# Nanobody design against a Lentzea lipocalin-like protein

The target is a lipocalin-like domain-containing protein from Lentzea.

Target sequence: MEIAGQWRVRVGRPGGETESELDFAEDGTATLVKGGRGSGTWTATGAGTFSYRITEEMTDPAGTVEINQDAVLNGDAFVSSGITTVRLADGSTIREAHVRITALRRT

Starting nanobody, numbered sequentially rather than by an antibody scheme: EVQLVESGGGLVQPGGSLTLSCAASGFTVSSHNMAWYRQAPGKKRELVAFIPTIGGTVYMDSVKGRFTISRDNAKNSVYLQMNSLRAEDTAVYYCAAKGSRKGRTSWGQGTLVTVSS

Predicted complex (target, then binder):
Amino acid sequence: MEIAGQWRVRVGRPGGETESELDFAEDGTATLVKGGRGSGTWTATGAGTFSYRITEEMTDPAGTVEINQDAVLNGDAFVSSGITTVRLADGSTIREAHVRITALRRT
Amino acid sequence: EVQLVESGGGLVQPGGSLTLSCAASGFTVSSHNMAWYRQAPGKKRELVAFIPTIGGTVYMDSVKGRFTISRDNAKNSVYLQMNSLRAEDTAVYYCAAKGSRKGRTSWGQGTLVTVSS
Repeated sequence: MEIAGQWRVRVGRPGGETESELDFAEDGTATLVKGGRGSGTWTATGAGTFSYRITEEMTDPAGTVEINQDAVLNGDAFVSSGITTVRLADGSTIREAHVRITALRRT
Repeated sequence: EVQLVESGGGLVQPGGSLTLSCAASGFTVSSHNMAWYRQAPGKKRELVAFIPTIGGTVYMDSVKGRFTISRDNAKNSVYLQMNSLRAEDTAVYYCAAKGSRKGRTSWGQGTLVTVSS
């Protein structure tokens, strides 16, 4: 329950933040509902910690963007970090960068 | 309407640097996955760098460590900083905005980068 809900997420970068919205369903489903379109899962990993993985499809070239994040919950906020992997349909992989994400619970 | 306008291409010697710019209108870059692609003569267009709204920035292996994609929300723009340029980087470079729906990529017109002695 504490993890489940709707979250406004921001990635701070030089030149300003990007904004997105995540939905964590009680059944462990994760959905990127704003700033992209993707789905995946979340799982509690300990007291106040969880992980989530979201996959978006891409075109030109065809492939996937996989976003993996380890998160720490603090009340109505969480911070996460993790790896993004782009995998192309031809079997090649464009790898991975780390990013820190901050989120506030939507009310 | 959505428009992407690339600039900053030109002729540069091997080992040199260029900064490409992509000015966006009709949408905000802060709410879209943004990318740079390139197309060399006789080759397919290939993804060079990708900056999603969430998740990390990713690069093709041959440019990793040399190129950096970034955003500037105040100017509604995306950049590609290209360092240590090589002849094989010669191509037309395209900015792309990826919407929230499959198959909705918006493209700029491209800017030519020529790396030659």

All structures here are computed, and every effect on binding is a prediction rather than a measurement.

## 1. S100G + K102T

Predicted binding after S100G + K102T: reduced. In the template, meaning the best design so far, CDR3 residue Ser100 rests against target Arg37, while binder Lys102 only grazes target Thr59. The mutant cannot be placed reliably on the target, so its contacts are unknown. Neither replacement is kept.

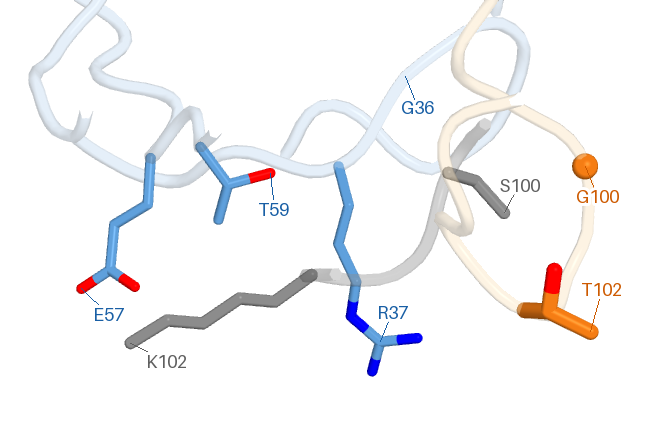
S100G + K102T laid onto the template's pose near target Gly36, Arg37, Glu57 and Thr59, with old side chains gray, new ones orange and target residues blue. The close-ups each come from a single predicted structure, whose polar contacts are dashed; only those that persist from model to model count as bonds in the text.

## 2. G55Q + Y59W

If G55Q + Y59W is introduced, binding is expected to weaken sharply. In the template's CDR2, the Gly55 backbone hydrogen-bonds to target Arg13, and Tyr59 just brushes target Ile94 and Arg95. Both replacements add bulk, which may crowd the interface, but the mutant yields no dependable model to confirm this.

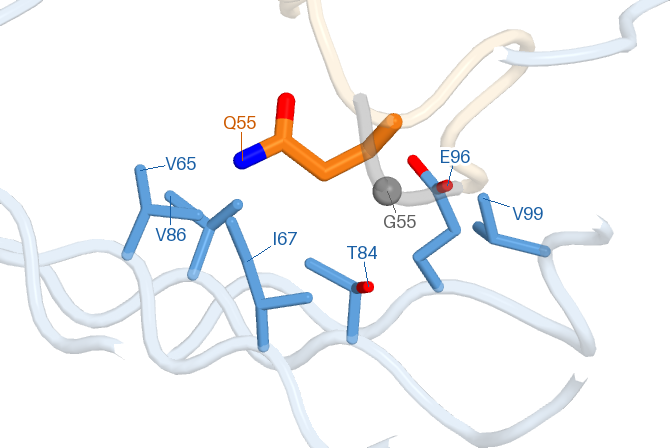
G55Q with target Val65, Ile67, Thr84, Val86, Glu96 and Val99.

## 3. S100G

In models of the complex, the S100G mutant binds less favorably than the template. Its position on the target is again uncertain. Removing the serine is thus unfavorable by itself, perhaps because glycine offers target Arg37 less to lean on and makes CDR3 more flexible.

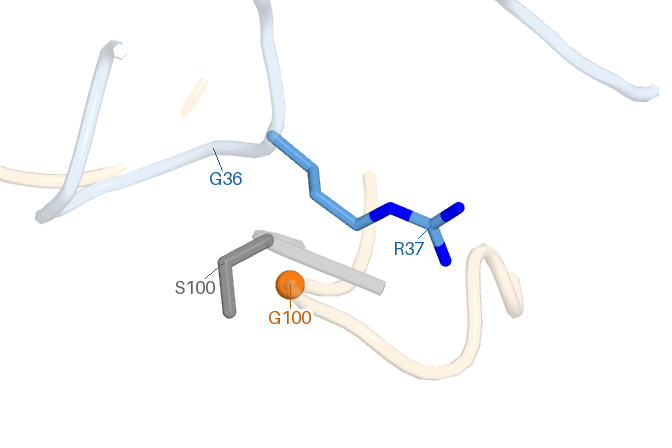
S100G beside target Gly36 and Arg37.

## 4. K98V

With K98V, the nanobody is predicted to be a far tighter binder than the template. Lys98 in CDR3 hydrogen-bonds to the backbone of target Thr59, whereas valine sits against target Met58. Binder Phe50 gains contact with target Met58 and Val86, and binder Gly99 forms a backbone hydrogen bond with target Thr59, although binder Tyr37 lets go of target Asp60.

A compact nonpolar side chain probably suits the methionine better than a long, charged one. This mutant becomes the template.

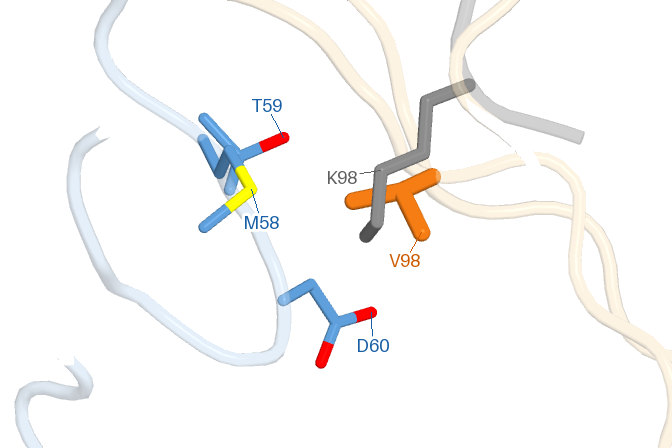
K98V with target Met58, Thr59 and Asp60.

## 5. G99F + R104N

Introduce G99F + R104N and the prediction is a decline in binding. Binder Gly99 pairs backbone to backbone with target Thr59, but phenylalanine finds no lasting contact. Binder position 104 only skims that threonine either way. Hydrogen bonds from binder Arg101 to target Glu57 and binder Thr105 to target Asp60 also disappear, suggesting a wider disturbance of CDR3.

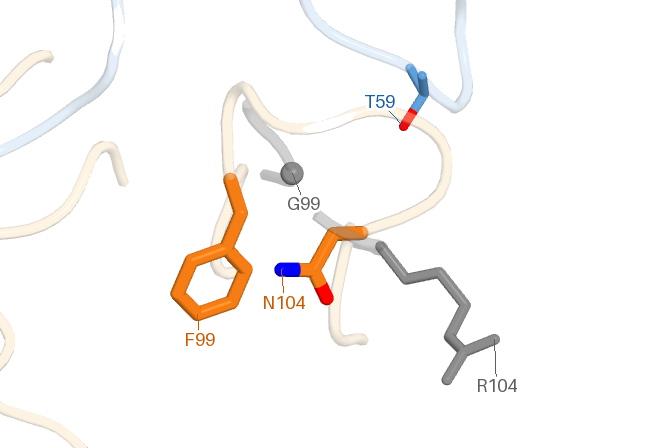
G99F + R104N near target Thr59.

## 6. S100G

S100G is made on the template carrying Val98, and the computed outcome is a decline in binding. Here binder Ser100 touches and hydrogen-bonds to target Glu56. Glycine instead bonds through its backbone to target Thr59, and binder Arg101 loses its backbone pairing with target Glu57. The serine may help hold the loop in register.

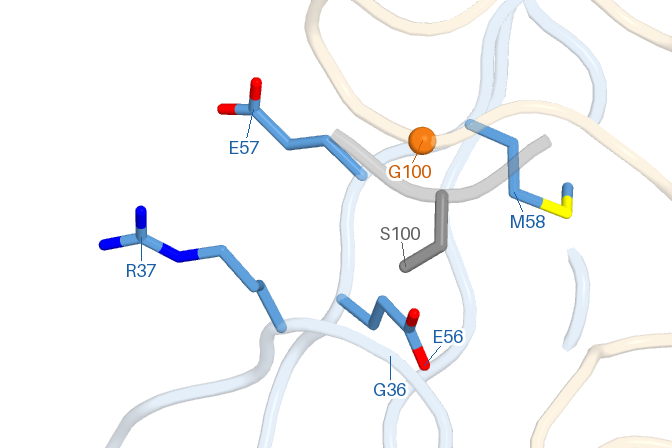
S100G with target Gly36, Arg37, Glu56, Glu57 and Met58.

## 7. V58Q

Modeled binding after V58Q: greatly reduced. Val58 in CDR2 lies against target Val86, Arg95 and Glu96. Glutamine meets target Val86 and Ile94 without forming a hydrogen bond to the target, so its amide probably sheds water for little return. Nearby, hydrogen bonds from binder Thr53 to target Gly35 and binder Gly56 to target Thr84 are lost.

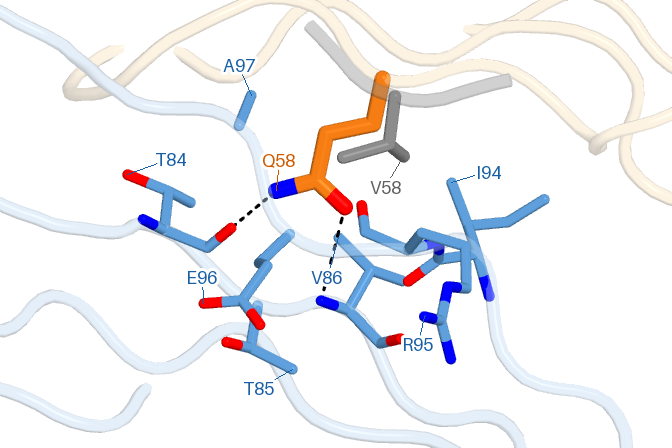
V58Q with target Thr84, Val86, Ile94, Arg95 and Glu96.

## 8. V98L

If V98L is introduced, binding is predicted to weaken. Leucine touches target Met58 just as valine does, but binder Thr105 loses a hydrogen bond to the backbone of target Thr59. Being nonpolar is apparently not enough: the shorter, beta-branched valine may support the shape of CDR3 better. Val98 stays.

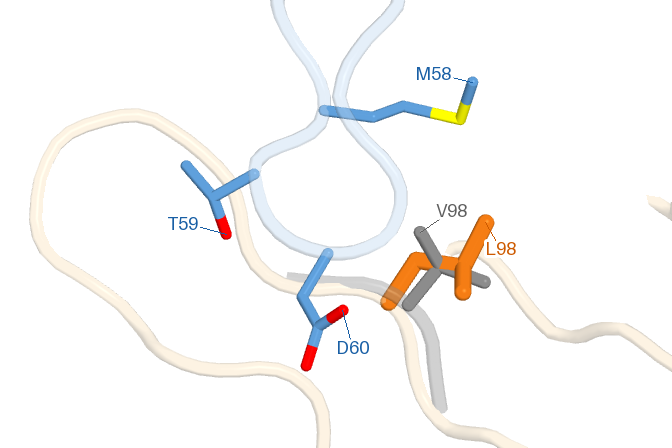
V98L with target Met58, Thr59 and Asp60.

## 9. T53V + I54F

In the modeled complex, the T53V + I54F mutant binds far more favorably than the template. Ile54 in CDR2 reaches a hydrophobic pocket formed by target strand residues Val9, Leu22, Leu32, Ile67 and Ile101. Phenylalanine keeps the last three, exchanges the others for target Val11 and Ser20, and adds a backbone hydrogen bond to target Thr84. Binder Val53 retains the backbone bond to target Thr18 but gives up threonine's contacts with target Gly35.

The nanobody shifts, bringing its Ser31 against target Glu19 and Lys34. The aromatic ring plausibly fills the pocket better, though the effects of the two replacements cannot be separated. Both enter the template.

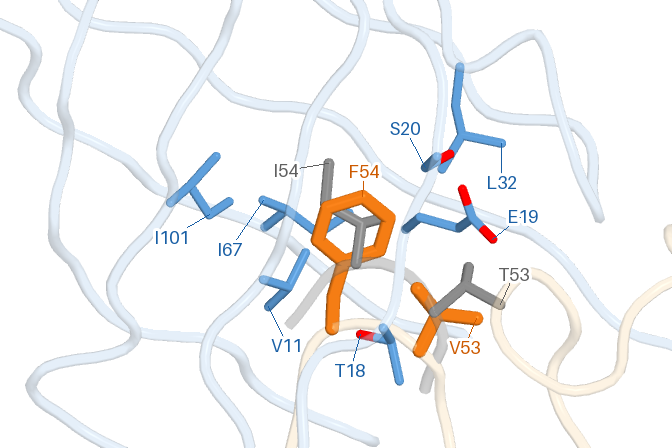
T53V + I54F with target Val11, Thr18, Glu19, Ser20, Leu32, Ile67 and Ile101.

## 10. N33Y + V58W

With N33Y + V58W, the nanobody is predicted to be a far looser binder than the template. Tyr33 in CDR1 preserves asparagine's hydrogen bond to target Glu56 and adds packing there and on target Met58. Binder Trp58 meets target Leu88 and Ile94 in place of Val86. Meanwhile, binder Ser31 and His32 lose contact with target Glu19, Lys34 and Gly35, so one or both large rings may push CDR1 out of place.

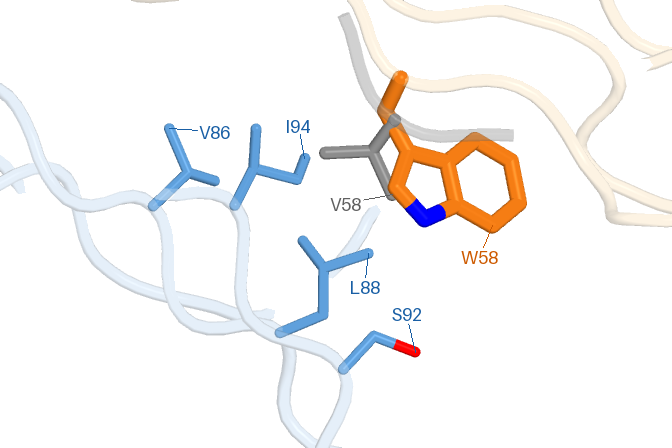
V58W with target Val86, Leu88, Ser92 and Ile94.

## 11. R101D

Introduce R101D and the models show essentially no shift in binding. Arg101 in CDR3 makes a salt bridge and a backbone hydrogen bond with target Glu57, whereas aspartate has no persistent partner. Binder Tyr37 and Val98 lose contacts too. The contacts do not explain why this costs so little. The template keeps Arg101.

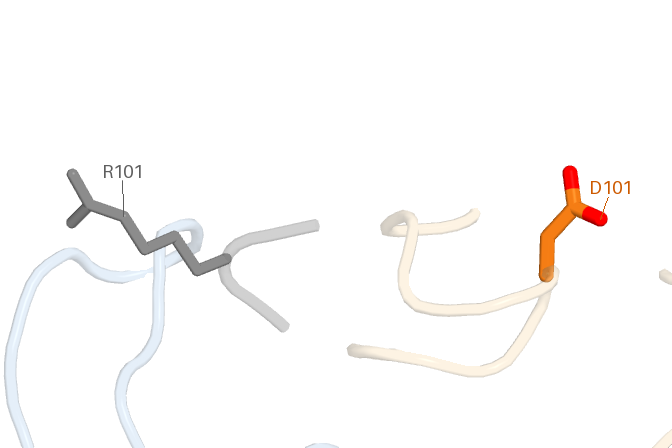
R101D, with the old binder laid onto the new pose and no target residue close enough to draw.

## 12. S30E

The binder receives S30E, and the predicted outcome for binding is little change. Ser30 in CDR1 hydrogen-bonds to target Glu19 through both backbone and side chain. Glutamate keeps the backbone bond and gains a salt bridge to target Arg10, but brings its negative charge close to target Glu19. These effects may cancel, and Ser30 stays.

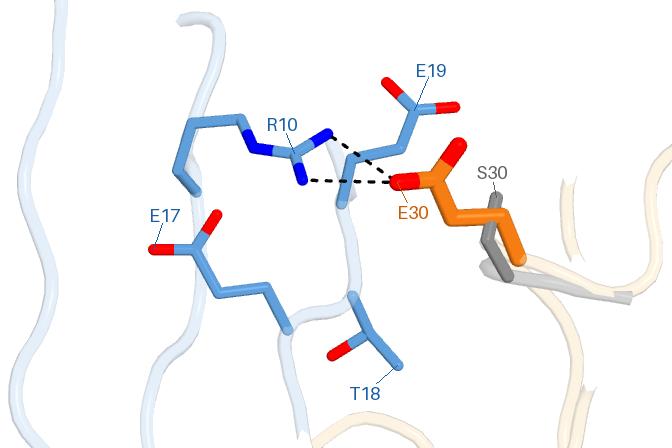
S30E with target Arg10, Glu17, Thr18 and Glu19.

## 13. G55Q

Predicted binding after G55Q alone: greatly reduced. Glutamine retains glycine's backbone bond to target Arg13, adds hydrogen bonds to the backbones of target Thr84 and Arg95, and presses against target Val86 and Ala97. Binder Phe50, however, loses target Val86. Despite the added contacts, a large side chain here probably crowds the interface or strains a CDR2 turn that suits glycine.

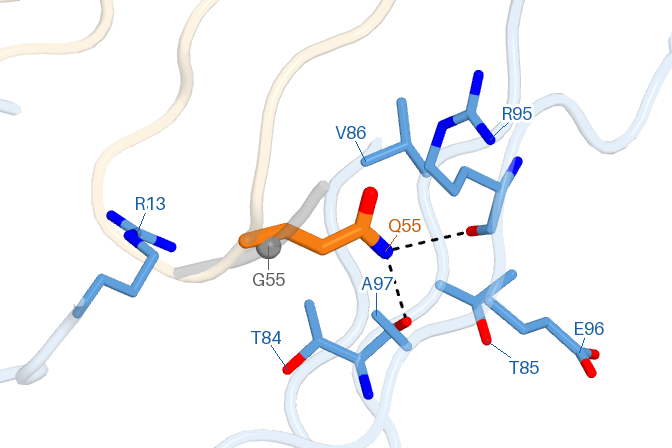
G55Q with target Arg13, Thr84, Val86, Arg95 and Ala97.

## 14. R101N

If R101N is introduced, binding is expected to stay about the same. Like aspartate, neutral asparagine gives up all of arginine's interactions with target Glu57. Together the two mutants suggest that this salt bridge contributes little, as is common for charge pairs exposed to water. The template is unchanged.

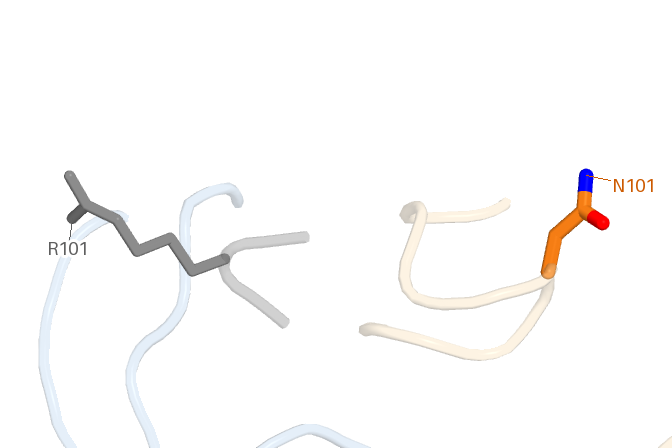
R101N, with the old binder laid onto the new pose and no target residue near enough to show.

## 15. S30L

In models of the complex, the S30L mutant binds about as favorably as the template. Leucine trades serine's side-chain hydrogen bond for packing against target Thr18 and Glu19. The backbone bond to target Glu19 persists with serine, glutamate and leucine, so it probably matters more than the side chain. Ser30 is retained.

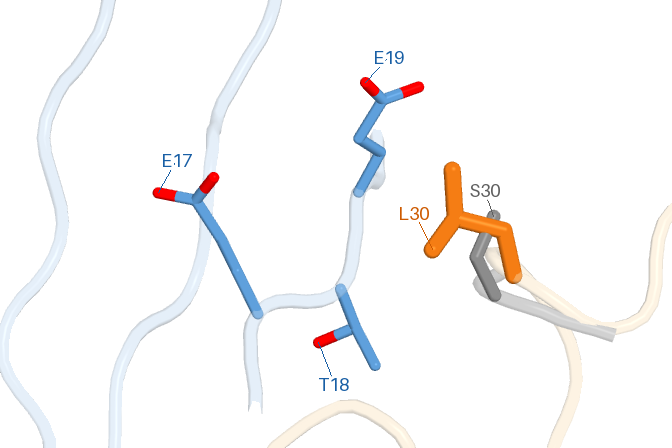
S30L with target Glu17, Thr18 and Glu19.

## 16. V53Q + S100R

With V53Q + S100R, the nanobody is predicted to be a looser binder than the template. Binder Gln53 keeps the backbone bond to target Thr18 and adds a hydrogen bond to target Glu19. Binder Arg100 leaves target Arg37 for Gly35, Gly36 and a salt bridge with Glu56. Binder Ser31, His32 and Arg101 lose interactions, so the longer side chains may unsettle their neighbors. Neither replacement can be singled out, and neither is kept.

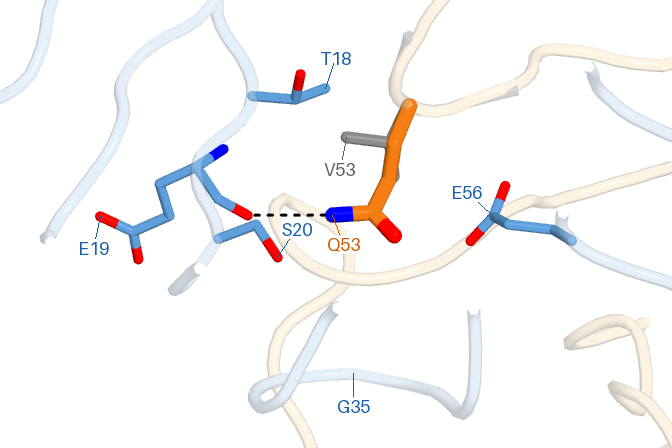
V53Q with target Thr18, Glu19, Ser20, Gly35 and Glu56.

## What the predictions favor

The best design carries T53V + I54F + K98V. It is predicted to bind far better than the starting nanobody, and its interface is modeled with confidence.

Final sequence: EVQLVESGGGLVQPGGSLTLSCAASGFTVSSHNMAWYRQAPGKKRELVAFIPVFGGTVYMDSVKGRFTISRDNAKNSVYLQMNSLRAEDTAVYYCAAVGSRKGRTSWGQGTLVTVSS

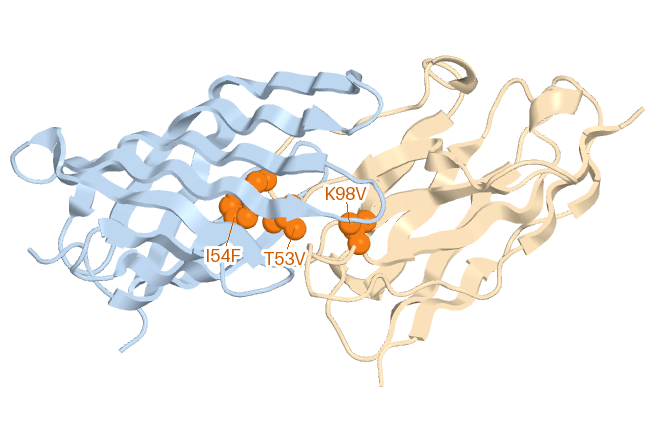
The final complex, with the target pale blue, the binder pale orange and the replaced side chains as orange spheres.

The predictions favor well-fitted nonpolar side chains at two sites. One is the target pocket around Val11, Leu32, Ile67 and Ile101, which takes binder Phe54, introduced together with Val53. The other is target Met58, met by binder Phe50 and Val98, with valine preferred to lysine or leucine. Around these, the models favor keeping binder Val58 against target Val86, glycine at binder position 55 and probably 99, and serine at 100. Binder positions 30 and 101 tolerate the replacements tried, with no predicted gain.

The models argue against glutamine at binder positions 55 and 58, glycine at 100, and bulky combinations that gain contacts of their own while displacing those of their neighbors.